The target was a short-chain dehydrogenase from Bacteroidota, or possibly one domain of it. The binding site consisted mostly of loops, which presented several aromatic side chains among polar groups and backbone. All structures and binding effects described here were computed rather than measured.

Target sequence: MKNIIVTGSSRGIGLAIAQAFLAKGYKVLGTSTSGTSMLNEANFECFPLRLNDPESVTTFCDAIKNYSIDGIINNAAILLEDWSRTEVDLQQLRQTFEVNVFGTIDLTEHLLPLLNTGSRIINLSSGWGTFSESGFNAMVPHYKMSKTVLNMYTKLLAKRLESRKIVVSAVNPGWVQTDMGGGGAPVKPQEVGKQIINLFEKNTKSGHLWYNGKISEW

Starting binder, a 68-residue minibinder: QFPPLTPEEEEARRQQMLAMMLGEIREYAEFHDDKEALAKMVNYFLEKGKKVKFSDERLQEIIDEYNA

The two are predicted to dock like this:
């Protein structure tokens, strides 16, 4: 049985990713802050996980320590900014980094011993974390900085895990129709779910950023 | 806490917002082929621009980017 961890799997992109893997016959170990989900599938389990809480990370990892893991989909993230703000608010910056950076890295590092050779790690990133961004602007600085760090971590981890044949990728999902994305978002969550499982099942080069099935610039 | 914005600072914010909108249009158009979804996004940006008092020239830049 192939076991896939999907963080933030109770809604939005994470739910669509979990559903895509379940439809392909994978077991999904999902997470949400409460540990509950409306998804009722035989191969789906949902665990409580708060990425801003180191004890919650440790508790989750203990709960699943007897699984061998074939994939980690780091999807859980927060976006606190009003779109119109360019100023750095250190309280919001700290809060953003606690989840998107510190918690995500803490979780991933704890899970590495559970990964099978040839496993995949996929980090949900953003075009708003790249230096190549078209129409660059100073808006949403906390979120942008957090995704830039995640992109760097993806490259570092890809290099570190080469000998275990573990492929590490970042994905820009585009502007997605979720609570985070808002009313103008053109991409459906189901499209992202398809992109993620297709990337997962391909024999691809490690350490790249992907957008809509293609390698894109950092 | 930030002080209230001057009119010049409000205009600078509108410029940042326009840059973001144009970037989103370019990115979607470059990587996707769904023209209906693109048009919906552009209309959303035009409505948002009006609410935050974009000039006619800025609204036209959004339209021009869509038609590029």
């Amino acid at each position: 049985m192939k076991n896939i961890i999907v963080t933030g799997s109770s809604r939005g992109i994470g739910l669509a990713i979990a559903q895509a893997f379940l439809a392909k016959g994978y077991k999904v170990l999902g997470t949400s802050t409460s540990g509950t989900s409306m998804l009722n599938e035989a191969n789906f389990e949902c665990f409580p996980l708060r990425l801003n809480d180191p004890e919650s990370v440790t508790t989750f990892c203990d709960a699943i320590k007897n699984y061998s893991i074939d994939g980690i989909i780091n999807n859980a993230a927060i976006l606190l900014e009003d779109w119109s703000r360019t100023e750095v608010d250190l309280q919001q910056l700290r809060q953003t980094f606690e989840v998107n950076v510190f918690g995500t890295i803490d979780l991933t590092e704890h899970l590495l011993p559970l990964l099978n050779t040839g496993s995949r790690i996929i980090n949900l990133s953003s075009g708003w974390g790249t230096f190549s961004e078209s129409g660059f602007n100073a808006m949403v600085p906390h979120y942008k900085m957090s995704k830039t760090v995640l992109n760097m971590y993806t490259k570092l981890l890809a290099k570190r895990l080469e000998s275990r044949k573990i492929v590490v990728s970042a994905v820009n999902p585009g502007w997605v129709q979720t609570d985070m994305g808002g009313g103008g978002a053109p991409v459906k969550p189901q499209e992202v779910g398809k992109q993620i499982i297709n990337l997962f099942e391909k024999n691809t080069k490690s350490g790249h950023l992907w957008y809509n099935g293609k390698i894109s610039e950092w | 806490q930030f002080p209230p914005l001057t009119p010049e600072e409000e205009e600078a914010r509108r410029q940042q917002m326009l840059a973001m909108m144009l970037g989103e249009i370019r990115e979607y158009a470059e990587f996707h082929d769904d023209k209906e979804a693109l048009a919906k996004m552009v209309n959303y940006f035009l409505e948002k621009g009006k609410k935050v008092k974009f000039s006619d020239e800025r609204l036209q830049e959004i339209i021009d980017e869509y038609n590029a």

The binder's first helix ran across the site, from R13 at target S84, through M20 at target W83 and W128, to F31 at target Y211. From its second helix, M41, Y44 and F45 gathered on target W175. Each variant was compared with its parent, the best design up to that point.

## Variant 1: Q16R, F31I, F45M

With Q16R, F31I and F45M, the binder was expected to bind far less tightly. Binder Q16 had hydrogen-bonded to the backbone of target A138 and rested on M139, while F31 and F45 had lain against target Y211 and W175. The variant could not be placed reliably, so its contacts were unknown. The added charge or the loss of either ring could have been responsible.

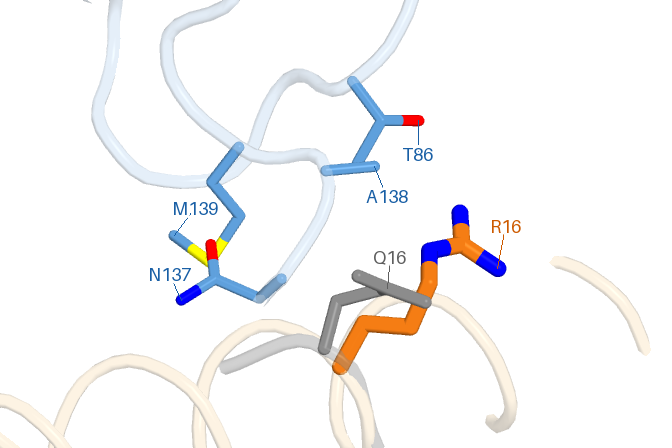
Q16R laid onto the parent's pose near target N137, A138 and M139, with the old side chain gray, the new one orange and target residues blue. In every panel, a dashed line is a polar contact in that particular model; only those that persist from model to model count as bonds in the text.

## Variant 2: M17I

Our model suggested that M17I left recognition of the target about the same. Isoleucine touched target M139 as methionine had, and binder Q16 picked up a contact with target A138. Either hydrophobic side chain apparently served at this first-helix position. The parent was retained.

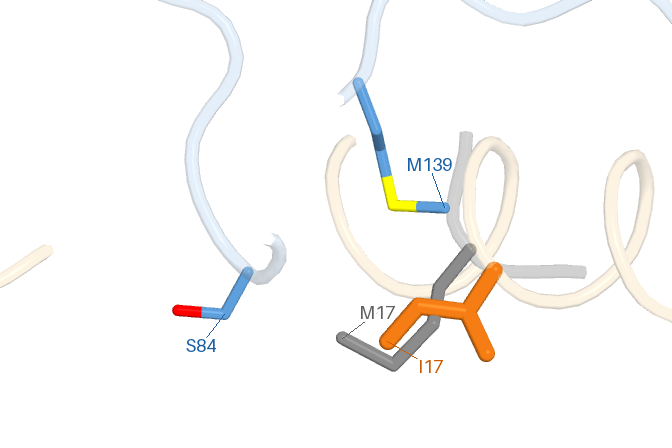
M17I beside target S84 and M139.

## Variant 3: R13K, M20N, F45A

Recognition was predicted to deteriorate sharply when R13K, M20N and F45A were made, and no dependable pose emerged. Binder R13 had hydrogen-bonded to the backbone of target S84, M20 had lain against target W83 and W128, and F45 against W175. Asparagine and alanine offer tryptophan much less nonpolar surface, a plausible cause, although none of the substitutions was tested alone.

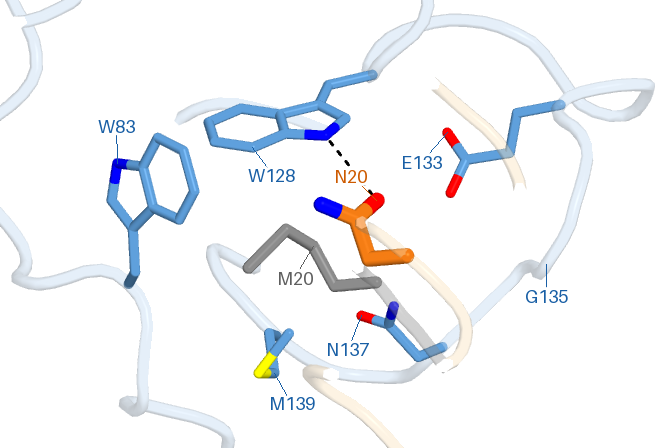
M20N near target W83, W128 and M139.

## Variant 4: Q16D

With Q16D, the binder was expected to bind more tightly. Aspartate kept the hydrogen bond to the backbone of target A138 and the contact with M139, and also touched N137. A short carboxylate is a good acceptor for backbone amides, which may explain its fit against this loop.

Other contacts shifted too. Binder R13 moved its hydrogen bond from target S84 to T86, H32 traded its hydrogen bond to target Y211 for packing, and F2 left target R85. Q16D was carried forward.

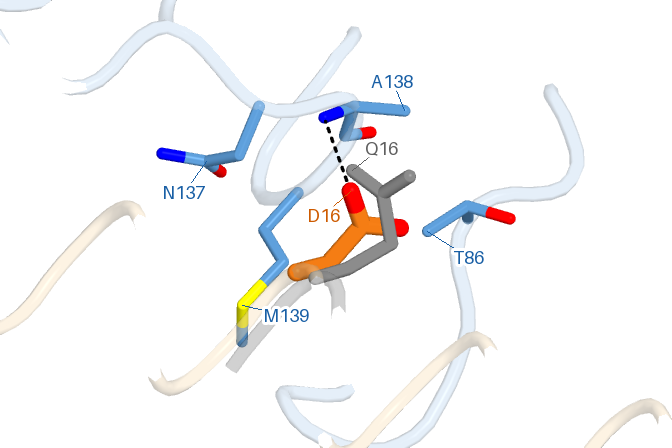
Q16D beside target N137, A138 and M139.

## Variant 5: E27L, Y28F, H32Y

Our model suggested that E27L, Y28F and H32Y together enhanced recognition. Binder L27 gave up the glutamate's hydrogen bond to target N172 but stayed against Y211, a ring well suited to a nonpolar neighbor. F28 touched target P186 as the tyrosine had. In the loop after the first helix, Y32 kept the histidine's contacts with target Y211 and N212, reached V187 and hydrogen-bonded to Q195.

The tyrosine's longer reach was a likely contributor, but the credit belonged to the set. All three entered the parent.

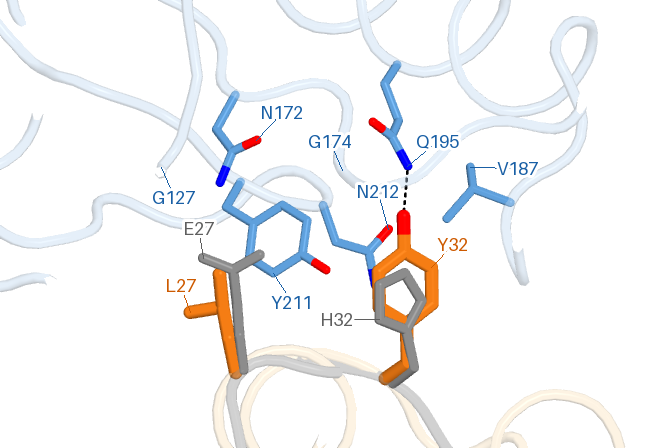
H32Y and E27L among target N172, V187, Q195, Y211 and N212.

## Variant 6: F31G, A37G, K40Y

Making F31G, A37G and K40Y was predicted to weaken recognition greatly. Binder G31 kept a backbone hydrogen bond to target N212 but lost the ring's contacts with Y211, K214 and S216. In the second helix, G37 only grazed target P186, where alanine had sat snugly. Y40 pressed on target G184, which lysine had hardly reached, and hydrogen-bonded to the backbone of G183.

Binder D16 also lost its hydrogen bond to target A138, despite small gains for F2, R13 and L27. Two new glycines might have loosened the helices, or the tyrosine might have shifted the fit. The parent stood.

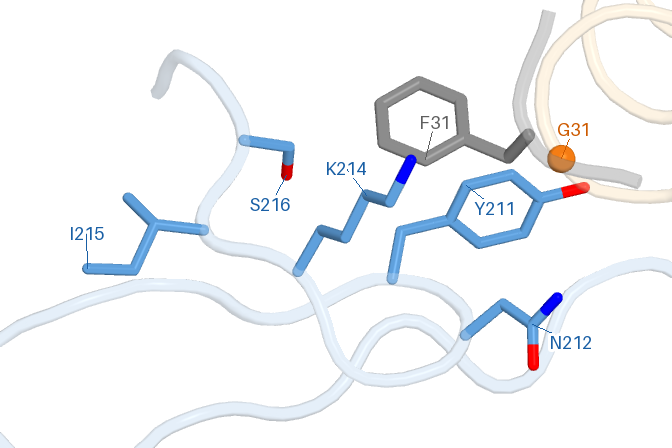
F31G near target Y211, N212, K214 and S216.

## Variant 7: R13V, A29K

With R13V and A29K, tighter binding was expected. Binder R13 had touched target R85 and T86, with a hydrogen bond to T86 and a salt bridge to E87. Valine replaced all of this with a contact to target S84, while binder D16 settled against target A138. Position 29 made no lasting target contact before or after.

The contacts did not readily explain the gain, though removing a positive charge near target R85 may have helped. Both substitutions were kept.

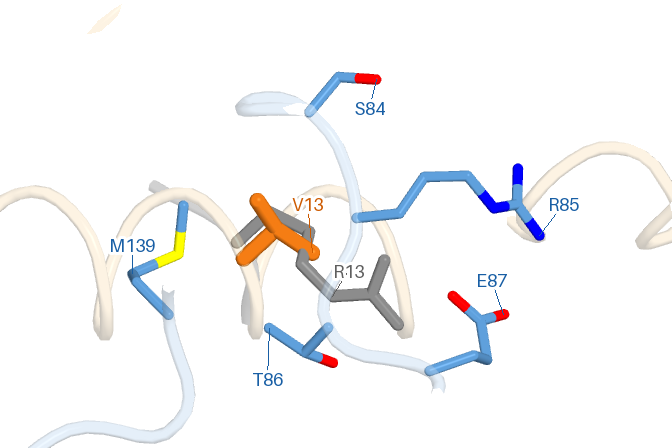
R13V beside target S84, R85, T86 and E87.

## Variant 8: F31G, K40Y

Our model suggested that F31G with K40Y severely hindered recognition, and it found no trustworthy pose. The pair removed the binder's ring from target Y211, K214 and S216 and introduced a bulky one near target G184. A37G was therefore not needed for a large loss, but the two remaining substitutions could not be told apart here.

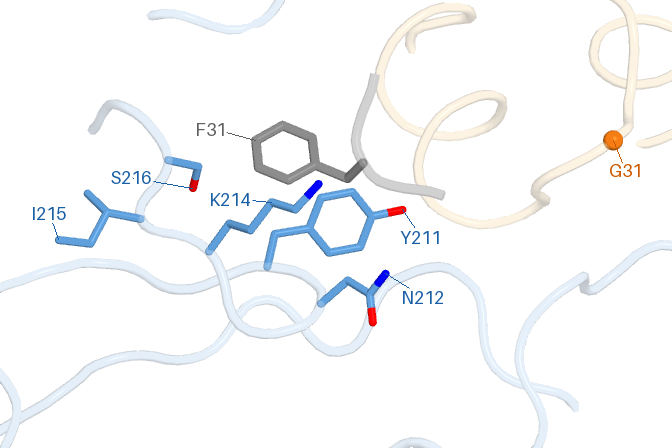
F31G laid onto the parent's pose near target Y211, N212, K214 and S216.

## Variant 9: E30Y

Recognition was predicted to fall steeply once E30Y was made. Neither side chain at this first-helix position held a steady contact with the target, yet binder D16 lost its hydrogen bond to target A138. The effect was presumably indirect, and the local contacts left it unexplained. The substitution was dropped.

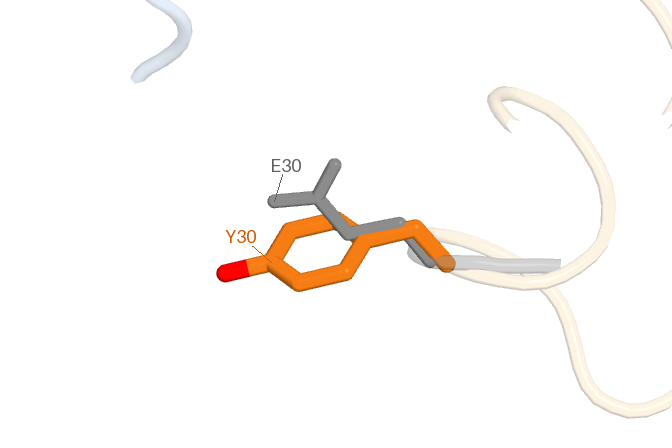
E30Y, with no target residue close enough to be drawn.

## Variant 10: M17Y, L27T

With M17Y and L27T, the binder was expected to bind about as tightly as its parent, which was retained. Binder Y17 stayed on target M139 and also reached W83, while the smaller T27 still touched target Y211. Both positions may have been tolerant, or a gain at one may have offset a loss at the other.

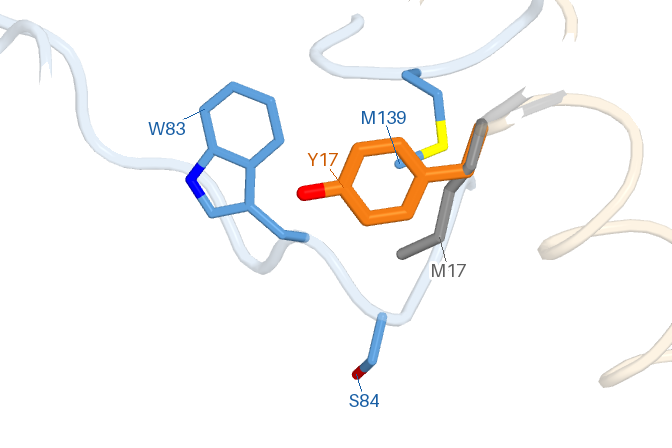
M17Y beside target W83, S84 and M139.

## Variant 11: L5M, R26L, Y44F

Our model suggested that L5M, R26L and Y44F strongly impaired recognition, leaving the pose uncertain. In the parent, binder L5 lay against target R85, R26 hydrogen-bonded to target S134, and Y44 covered target W175 and G184. Leucine could not reproduce the arginine's hydrogen bond, making R26L a reasonable suspect, but the two more conservative substitutions could not be cleared.

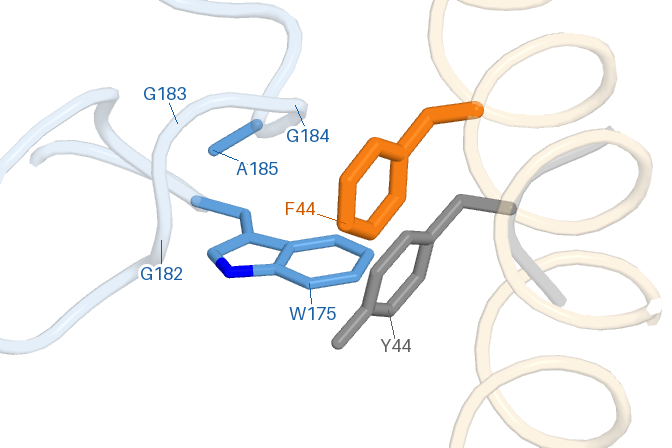
Y44F near target W175, G183 and G184.

## Variant 12: D16R

Introducing D16R alone was predicted to damage recognition badly, and no credible pose was found. The binder's aspartate had fitted against target N137, A138 and M139 and hydrogen-bonded to the A138 backbone. Arginine is longer, donates hydrogen bonds rather than accepting them, and would bring positive charge near target R85. That reading fitted the preference for aspartate over glutamine and suggested that Q16R had contributed to the loss in variant 1.

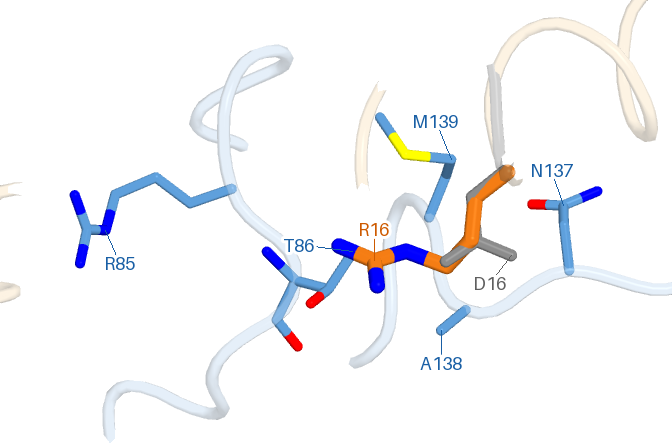
D16R laid onto the parent's pose near target R85, N137, A138 and M139.

## Variant 13: L5G

With L5G, the binder was expected to bind less tightly. Position 5, in the binder's N-terminal loop, lost its contact with target R85. Binder F2 also came away from target E87 and D89, and P3 lost its backbone hydrogen bond to R85 while gaining a contact with S84. Leucine probably held this segment in place by lying along the arginine's nonpolar stem, and it was retained.

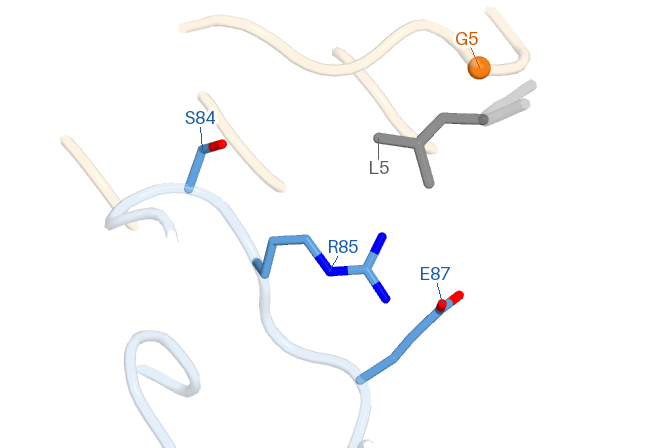
L5G near target S84, R85 and E87.

## Variant 14: R26K, F28W, Y44R

Our model suggested that R26K, F28W and Y44R greatly hindered recognition, and the variant had no reliable placement. The substitutions altered the binder's hydrogen-bond partner for target S134, enlarged the ring against target P186, and replaced the ring on target W175 with a charged chain. As in variant 11, positions 26 and 44 changed together, so neither could be singled out.

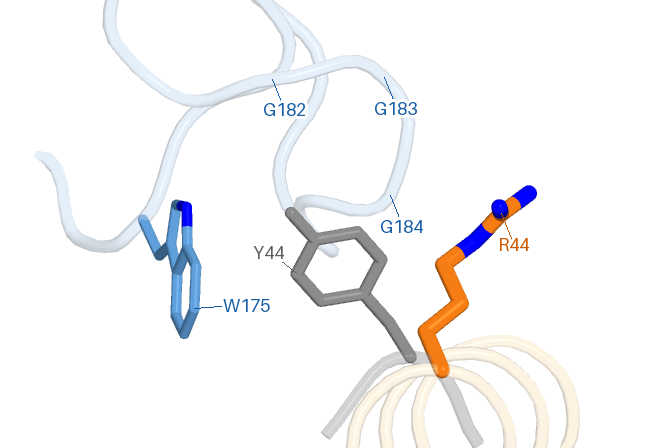
Y44R near target W175, G183 and G184.

## Variant 15: F31G, K48R

Recognition was predicted to improve when F31G and K48R were made. Binder G31 again kept the backbone hydrogen bond to target N212 and gave up the ring's contacts. R48, in the second helix, just brushed target W83, whereas lysine had made no steady contact. Binder E24 gained packing against target W128, F28 reached target V187, and the L27 backbone hydrogen-bonded to target Y211.

Removing the ring may have let the first helix settle closer, though the share due to K48R was unknown. The result also pointed to K40Y as the likelier liability in variants 6 and 8. Both substitutions were kept.

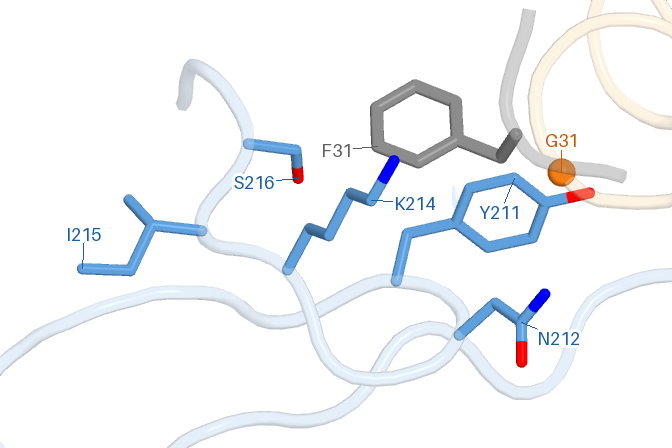
F31G beside target Y211, N212, K214 and S216.

## The resulting design

Variant 15 was the best overall, with a confidently modelled interface and far better predicted binding than the starting design. It carried R13V, Q16D, E27L, Y28F, A29K, F31G, H32Y and K48R.

Final sequence: QFPPLTPEEEEAVRQDMLAMMLGEIRLFKEGYDDKEALAKMVNYFLERGKKVKFSDERLQEIIDEYNA

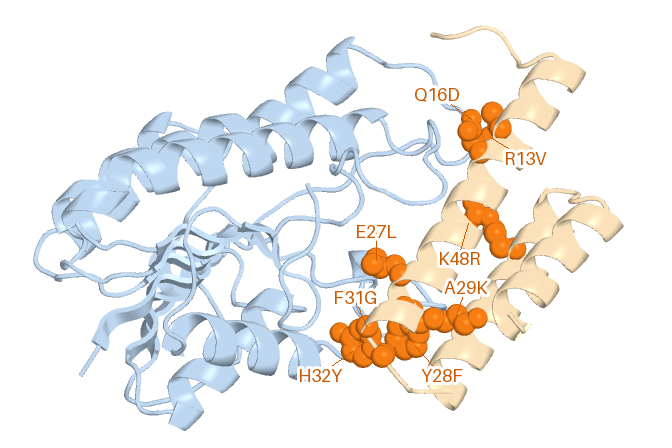
The final complex, with the target pale blue, the binder pale orange and side chains that differ from the start as orange spheres.

## What the target wanted

The predictions most clearly favored a short, acidic side chain at binder position 16, against target N137 to M139, and leucine over glycine at position 5, against target R85. Within combinations, they favored valine at 13, leucine at 27 against target Y211, phenylalanine at 28 on P186 and V187, and tyrosine at 32 reaching Q195. Position 31 could do without a side chain, at least alongside R48, and position 17 accepted different hydrophobic groups against target M139.

The best design also retained binder M20 and E24 at target W128, R26 at target S134, and M41, Y44 and F45 around target W175. Every variant that changed position 20, 26, 44 or 45 was predicted to be far worse, although always with other substitutions present, so these residues were best preserved until tested singly. The predictions argued against arginine at 16, tyrosine at 30 despite its lack of target contact and, less certainly, tyrosine at 40.